Client: The target is a ferredoxin from a Candidatus Woesearchaeota archaeon, with this sequence: MTEHEHEAVQQPVQGQKPEHKEESAPVAGKRYKVIFERPGCIGAAACAAVAPQFWEIVSDGKADLTGAKRLQNNEIHELEIDEKDLAVMKDAAEACPVTVIHIEDKKTGKRII

The starting binder is this antibody Fv: VH: QVQLTESGPGLVAPSQSLSITCTVSGFSDTDHRVHWVRQPPGKGLEWLVVILYSGRAFYNSALKSRLSISKDNSKSQVFLKMNSLQTDDTAMYYCARDVHLLYWGQGTTLTVSS VL: DIELTQSPATLSVTPGDSVSLSCRASQSIYKVLHWYQQKSHESPRLLIKYASELESGIPSRFSGSGSGTDFTLSINSVETEDFGMYFCQQQFTLSLTFGGGTKLEIK

Predicted starting complex, target first:
């Protein structure tokens, strides 16, 4: 099941201003950052098939990353996850046919995928 | 550089089970997906299965009931098992890696014969 | 499963000819279509990814085009080392499929 899932699946992103991004410094339990480049998504739905708790195909035919901050006018989705979710999220990133899902290790600053 | 090497039994009797190993070396940790593909003599390529980072697998639907795949990350090895072998399972078996199947092993031949 | 139909099955040409190989998908796969070359007794070799992106180290006489259901691999001025089998492969789904292949042979 998805964690602190933001409710409404509705995507009235048109006209909704991007959430102001505060520089967070999450330490315990939020080591990894998932970065989704939404414009490149073609709606293949492999991510939702592999990790339905994190990924859903929505009305414009593209994926949303559940619980993510939506940046750059909904073009970038970012979600912090901890170690227990890394394996399933790597599976989703590996399943993406257009390689638009990335994972960064915040502790080392290195791109995992 | 990335290298893949398949190893297997070569000759197996019908109705028996096959176990083939793919040993992978020289790759980064960012690409963990491994595929198996087979090619009967003189025929085309048939995708069999992919195993993902977590060990979760997705199989060719026509063969799913006879296939299983697993891996041992500490040995950089991926294992393909196929049950209930028949003569039409005779083929070259390849493992391949990367999103676009860029890296292929040399293949290992399986002959299923009485 | 997504079926890929390649045509022709065999194409006989003289070195220097230009040729086109067809791959048709049973449903839209966007541009997630890759092309491989396989010579006798060798493993397949990736030529083109995402319908039109030439893989590093592949000669520029190879090119790819198409999207949706219809895809083409073109070889401009075939060279003697180009003879062999050519396969298309879709990766739109996790259940990958290959086309049946086109044999490019010397006339």

Where do they meet?

Consultant: On a helix bearing the acidic D91 and E94, and a largely nonpolar patch around I42, V50 and P97. Binder residues carry VH or VL, numbered sequentially along each chain; the rest are the target's. Every structure and outcome here is a prediction, untested by experiment. Each step is compared with the incumbent, the best design so far.

Client: Start with VH R56→Y in CDR-H2, where arginine hydrogen-bonds to the backbone of V50.

Consultant: The calculation has no real preference. Tyrosine rests against V50, while VL V32 loses contact with P97. Packing seems a fair exchange for the hydrogen bond, but the starting design stays.

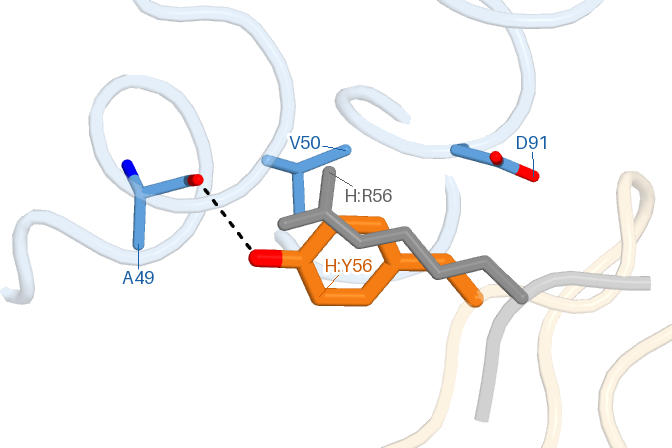
VH R56→Y near A49, V50 and D91, with the old side chain gray, the new one orange and target residues blue. Throughout, dashed lines are the polar contacts of just the one model drawn; the description keeps to bonds found in a majority of the models.

Client: What about VH S54→L? This CDR-H2 serine bonds to D91 through both backbone and hydroxyl.

Consultant: It is strongly disfavored, and the binder finds no reliable placement. Leucine cannot donate the hydroxyl's hydrogen bond and probably crowds the acid.

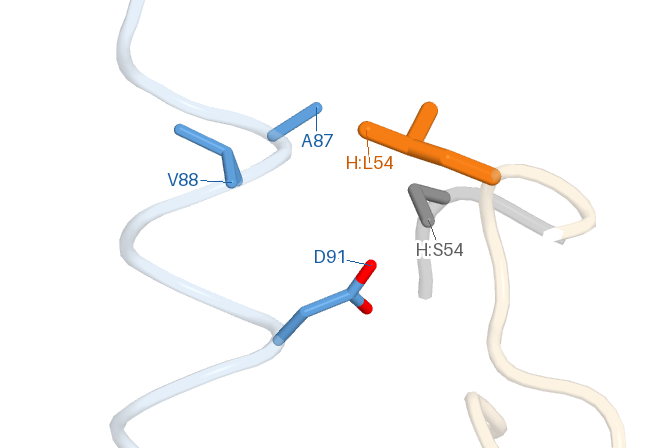
VH S54→L beside A87, V88 and D91.

Client: Take VH R33→F with VH L52→F. The CDR-H1 arginine lies against E94 and bonds to its backbone; the CDR-H2 leucine touches D91.

Consultant: The calculation heavily disfavors the pair. The binder shifts, with VH F33 against E94 and A95, and VH F52 against V50, D91 and A95. The lost hydrogen bond or the added bulk could be responsible.

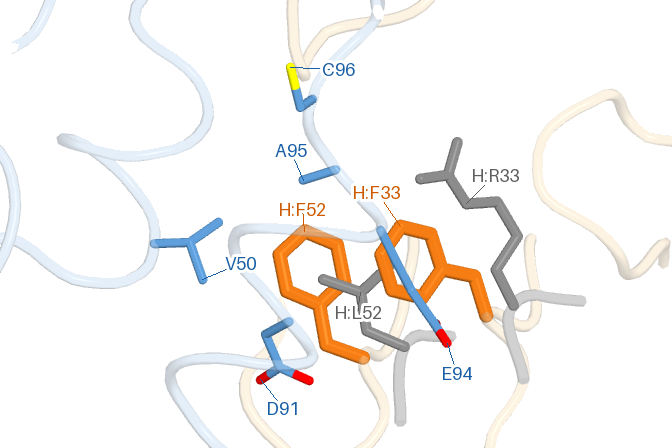
VH R33→F and VH L52→F with V50, D91, E94, A95 and C96.

Client: And VH R33→M with VH D29→H, at a position with no stable target contact?

Consultant: That comes out about level, so neither is kept. Methionine still lies along E94, and histidine only grazes I112. A long, flexible side chain may replace enough of arginine's packing to make its hydrogen bond dispensable.

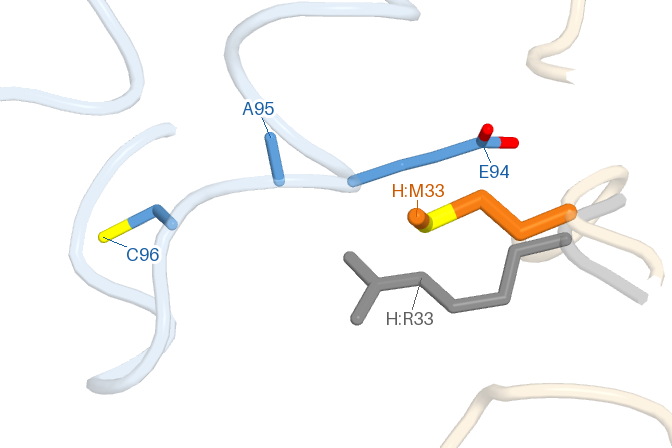
VH R33→M near E94, A95 and C96.

Client: Suppose VH R33→L comes with VL V32→I, where the CDR-L1 valine rests on P97.

Consultant: Together they are disfavored. Leucine touches E94 without the backbone bond, and isoleucine reaches I42 as well as P97. This step alone cannot separate their effects.

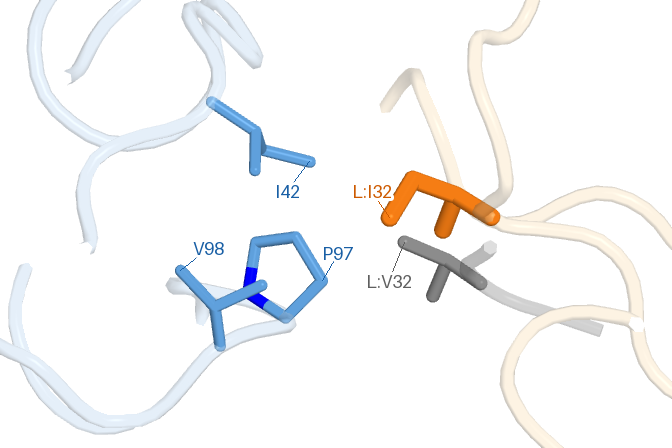
VL V32→I with I42, P97 and V98.

Client: How does VH R33→I fare alone, at that same E94 contact?

Consultant: The calculation disfavors it by a wide margin. Isoleucine hardly reaches E94. Being short and branched near the backbone, it probably supplies neither arginine's packing nor its hydrogen bond.

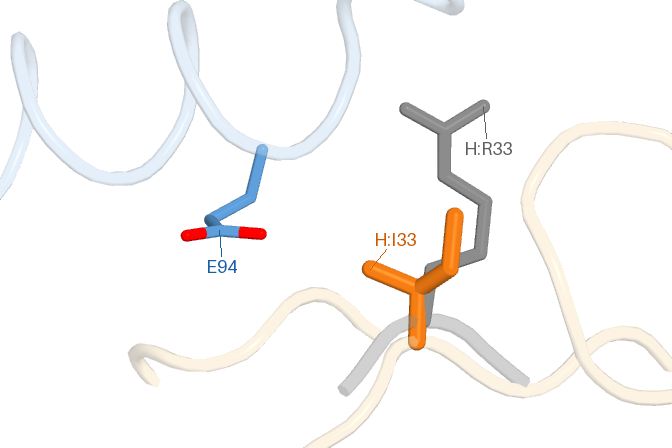
VH R33→I near E94, with the old binder superimposed on the new pose.

Client: Consider VH S54→D, at the serine bonded to D91, plus VL Y30→F, at a CDR-L1 tyrosine touching I42.

Consultant: These are sharply disfavored, leaving no dependable binding arrangement. Aspartate beside D91 suggests charge repulsion, though the missing tyrosine hydroxyl may matter too.

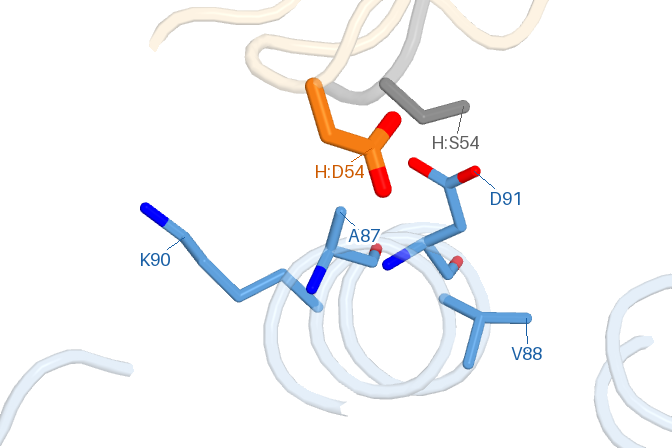
VH S54→D near A87, V88, K90 and D91, with the variant superimposed on the earlier pose.

Client: What does VL V32→I do by itself, where valine touches P97?

Consultant: It is favored by the calculation and becomes the incumbent. Isoleucine spans I42 and P97, and VH H100 gains contact with target T99. The extra carbon likely fills out the nonpolar patch. This also points to VH R33→L as the liability in the earlier pairing.

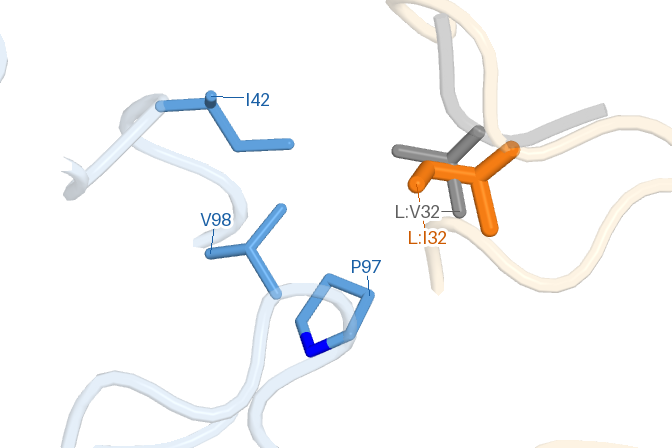
VL V32→I beside I42, P97 and V98.

Client: Next is VH Y53→R in CDR-H2. Tyrosine lies against A87 and K90, and its backbone bonds to D91.

Consultant: This swap is disfavored. Arginine forms a salt bridge with E94 but also sits near the positive K90. The binder moves, losing the VH R33 bond to E94 and the VH H100 contact with T99. Repulsion and rearrangement may outweigh the salt bridge.

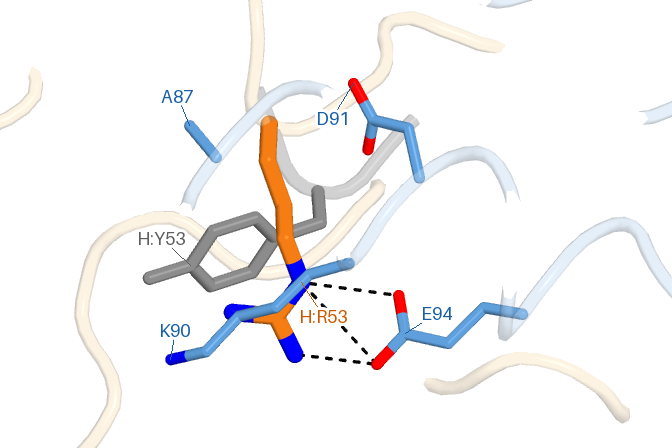
VH Y53→R with A87, K90, D91 and E94.

Client: And VH L52→H? In the incumbent, leucine touches both V50 and D91.

Consultant: Histidine is heavily disfavored, and the model cannot settle on a docked position. A flat, polar ring probably fits poorly against V50.

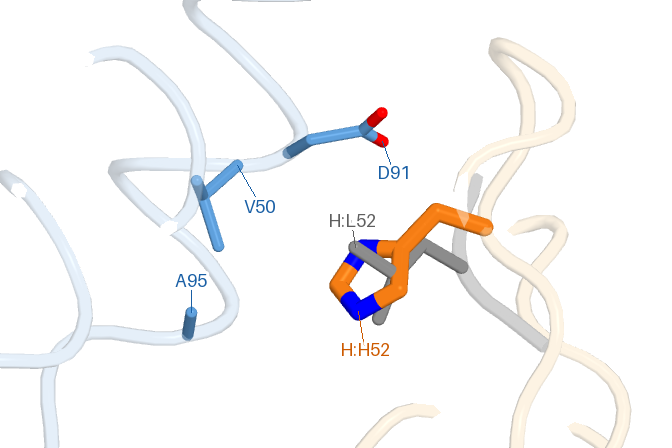
VH L52→H near V50, D91 and A95.

Client: What happens with VH R33→G and VH S54→G? Arginine holds E94, while serine touches A87 and bonds to D91.

Consultant: The calculation strongly disfavors them. The glycines make backbone bonds to E94 and D91, but the side-chain contacts vanish, and VH L52 leaves V50. Backbone bonds alone appear insufficient, and glycine may also loosen the loops.

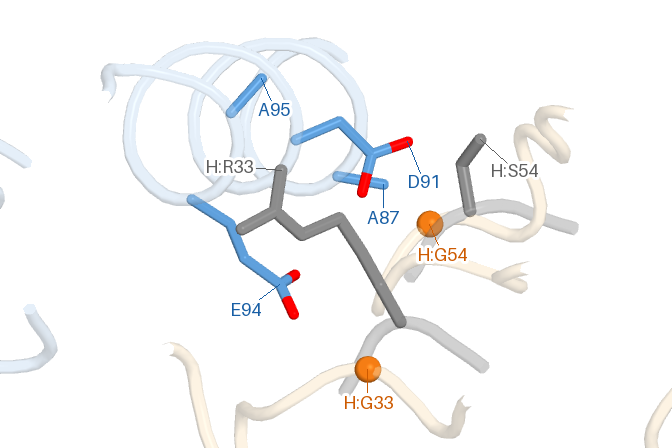
VH R33→G and VH S54→G with A87, D91, E94 and A95.

Client: Try VL L94→R in CDR-L3, where leucine lies against V50 and A95.

Consultant: It is disfavored by a large margin, with no trustworthy pose. A long, charged side chain is presumably hard to accommodate against those nonpolar residues.

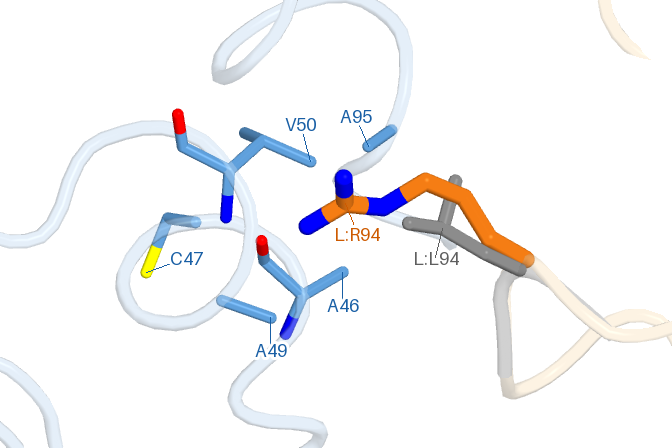
VL L94→R near A46, C47, A49, V50 and A95, with the variant superimposed on the earlier pose.

Client: Now VH R33→W with VH V99→T. Arginine holds E94; the CDR-H3 valine has no stable contact in the incumbent.

Consultant: The calculation favors this pair, and both enter the incumbent. The binder shifts, tryptophan covers D91, E94 and A95 and hydrogen-bonds to D91, and the backbone of VH T99 bonds to E94. VH Y53 also settles against both acids, although VH D98 comes near the like-charged E94. Tryptophan offers a broad surface plus a donor that phenylalanine lacks, which may help, but neither swap is seen alone.

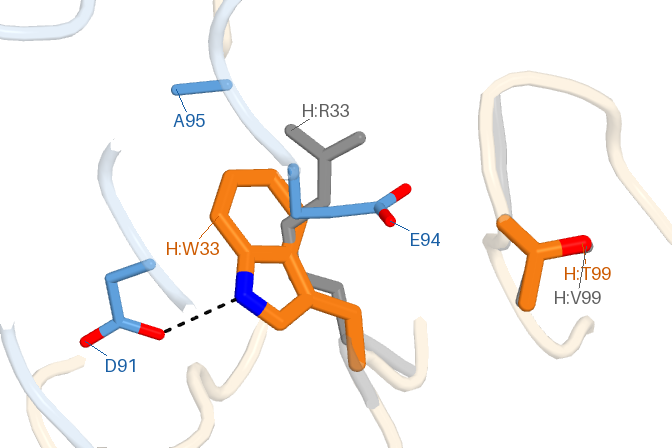
VH R33→W and VH V99→T with D91, E94 and A95, the old binder superimposed on the new pose.

Client: How about VH L52→V, at the leucine between V50 and D91?

Consultant: Valine is strongly disfavored. It retains D91 but loses V50, and the binder moves. It seems too short to span the gap.

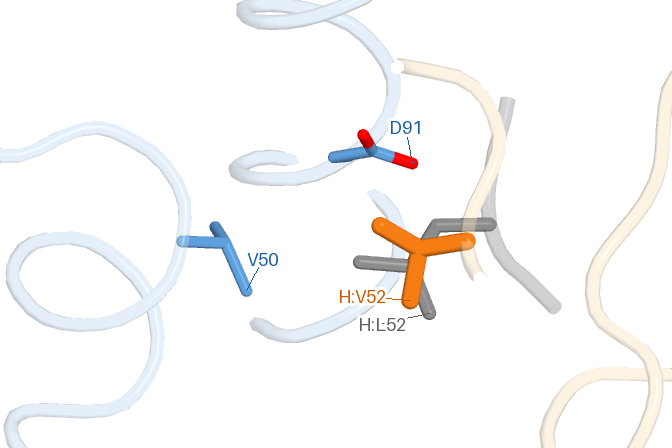
VH L52→V with V50 and D91.

Client: Take VH S54→Y and VL S95→Y. The first serine touches A87 and bonds to D91; the second, in CDR-L3, just brushes M1.

Consultant: The calculation disfavors them heavily. VH Y54 keeps A87 and the backbone bond but loses the side-chain bond to D91, while VL Y95 finds no lasting partner. As the binder shifts, VH Y53 lets go of K90, D91 and E94. Bulk at VH 54 is the likelier cause, though unproven.

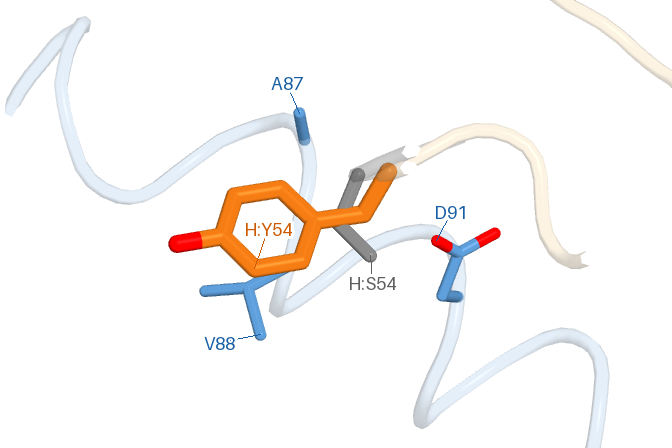
VH S54→Y beside A87, V88 and D91.

Client: What of VL Q91→R? This CDR-L3 glutamine only skims P97.

Consultant: Arginine is favored by the calculation and joins the incumbent. It hydrogen-bonds to the backbone of E94 and A95. The pose adjusts, with VH H100 gaining a bond to E94 and VL L94 leaving V50. Arginine's reach and donors probably suit the carbonyls exposed at the end of that helix.

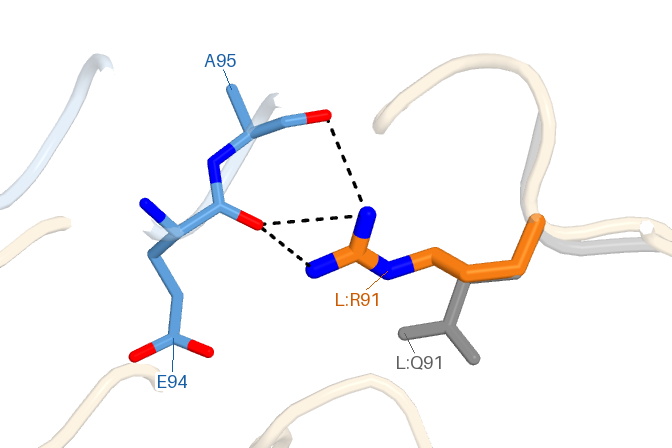
VL Q91→R with E94 and A95.

Client: And VH L52→I, again at the contact with V50 and D91?

Consultant: It is neither favored nor disfavored, so leucine stays. Isoleucine keeps both contacts, with some reshuffling nearby. Matching leucine's size and nonpolar character appears to be enough.

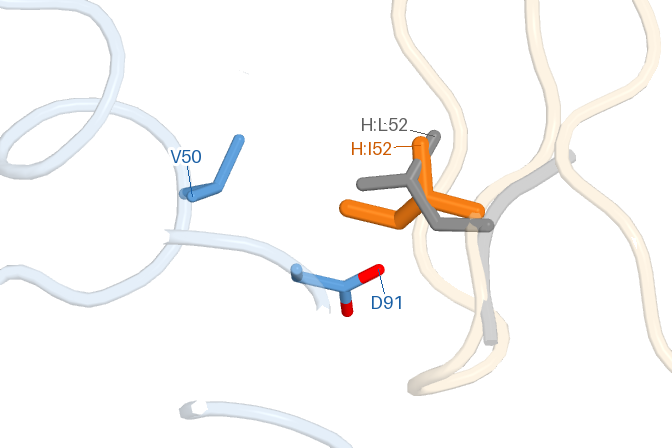
VH L52→I with V50 and D91.

Client: Consider VH Y53→K with VH S54→Y. Tyrosine covers K90, D91 and E94 and bonds to both acids; serine touches A87 and bonds to D91.

Consultant: The combination is strongly disfavored. Lysine makes a salt bridge with E94 but gives up K90, VH Y54 lacks serine's side-chain bond, and VH H100 loses bonds to E94 and C96. Either swap could contribute, but again a salt bridge fails to secure a gain.

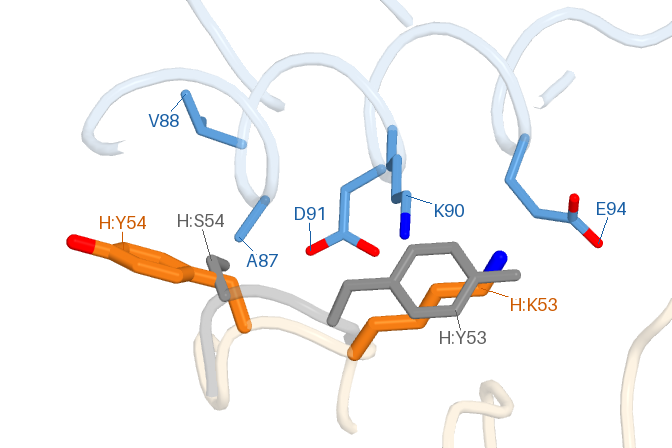
VH Y53→K and VH S54→Y with A87, V88, K90, D91 and E94.

Client: Which design comes out best overall?

Consultant: The one carrying VH R33→W, VH V99→T, VL V32→I and VL Q91→R. The calculation strongly favors it over the start and models its interface with confidence. Its sequence is: VH: QVQLTESGPGLVAPSQSLSITCTVSGFSDTDHWVHWVRQPPGKGLEWLVVILYSGRAFYNSALKSRLSISKDNSKSQVFLKMNSLQTDDTAMYYCARDTHLLYWGQGTTLTVSS VL: DIELTQSPATLSVTPGDSVSLSCRASQSIYKILHWYQQKSHESPRLLIKYASELESGIPSRFSGSGSGTDFTLSINSVETEDFGMYFCQQRFTLSLTFGGGTKLEIK

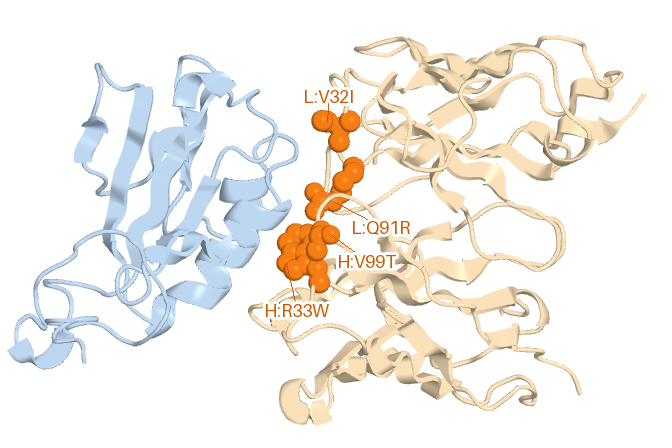
The final complex, with the target pale blue, the binder pale orange and changed side chains as orange spheres.

Client: So what does this target want from a binder?

Consultant: The predictions favor hydrogen-bond donors and broad packing around D91 and E94. That means tryptophan at VH 33, seen together with threonine at VH 99, tyrosine at VH 53 and a small serine at VH 54. VH H100 bonds to E94 and C96, while a long arginine at VL 91 reaches the backbone of E94 and A95.

On the nonpolar side, they favor leucine or isoleucine at VH 52 against V50, and isoleucine at VL 32 against P97. VL Y30 and VL F92 cover I42, and VH 56 accepts arginine or tyrosine.

They argue against shorter aliphatic residues at VH 33, a smaller or ring-shaped residue at VH 52, and replacing VH S54, where every design with a swap fares much worse. Positive charge needs careful placement despite the acids: it is favored at VL 91, but disfavored at VH 53 beside K90 and at VL 94 against V50 and A95.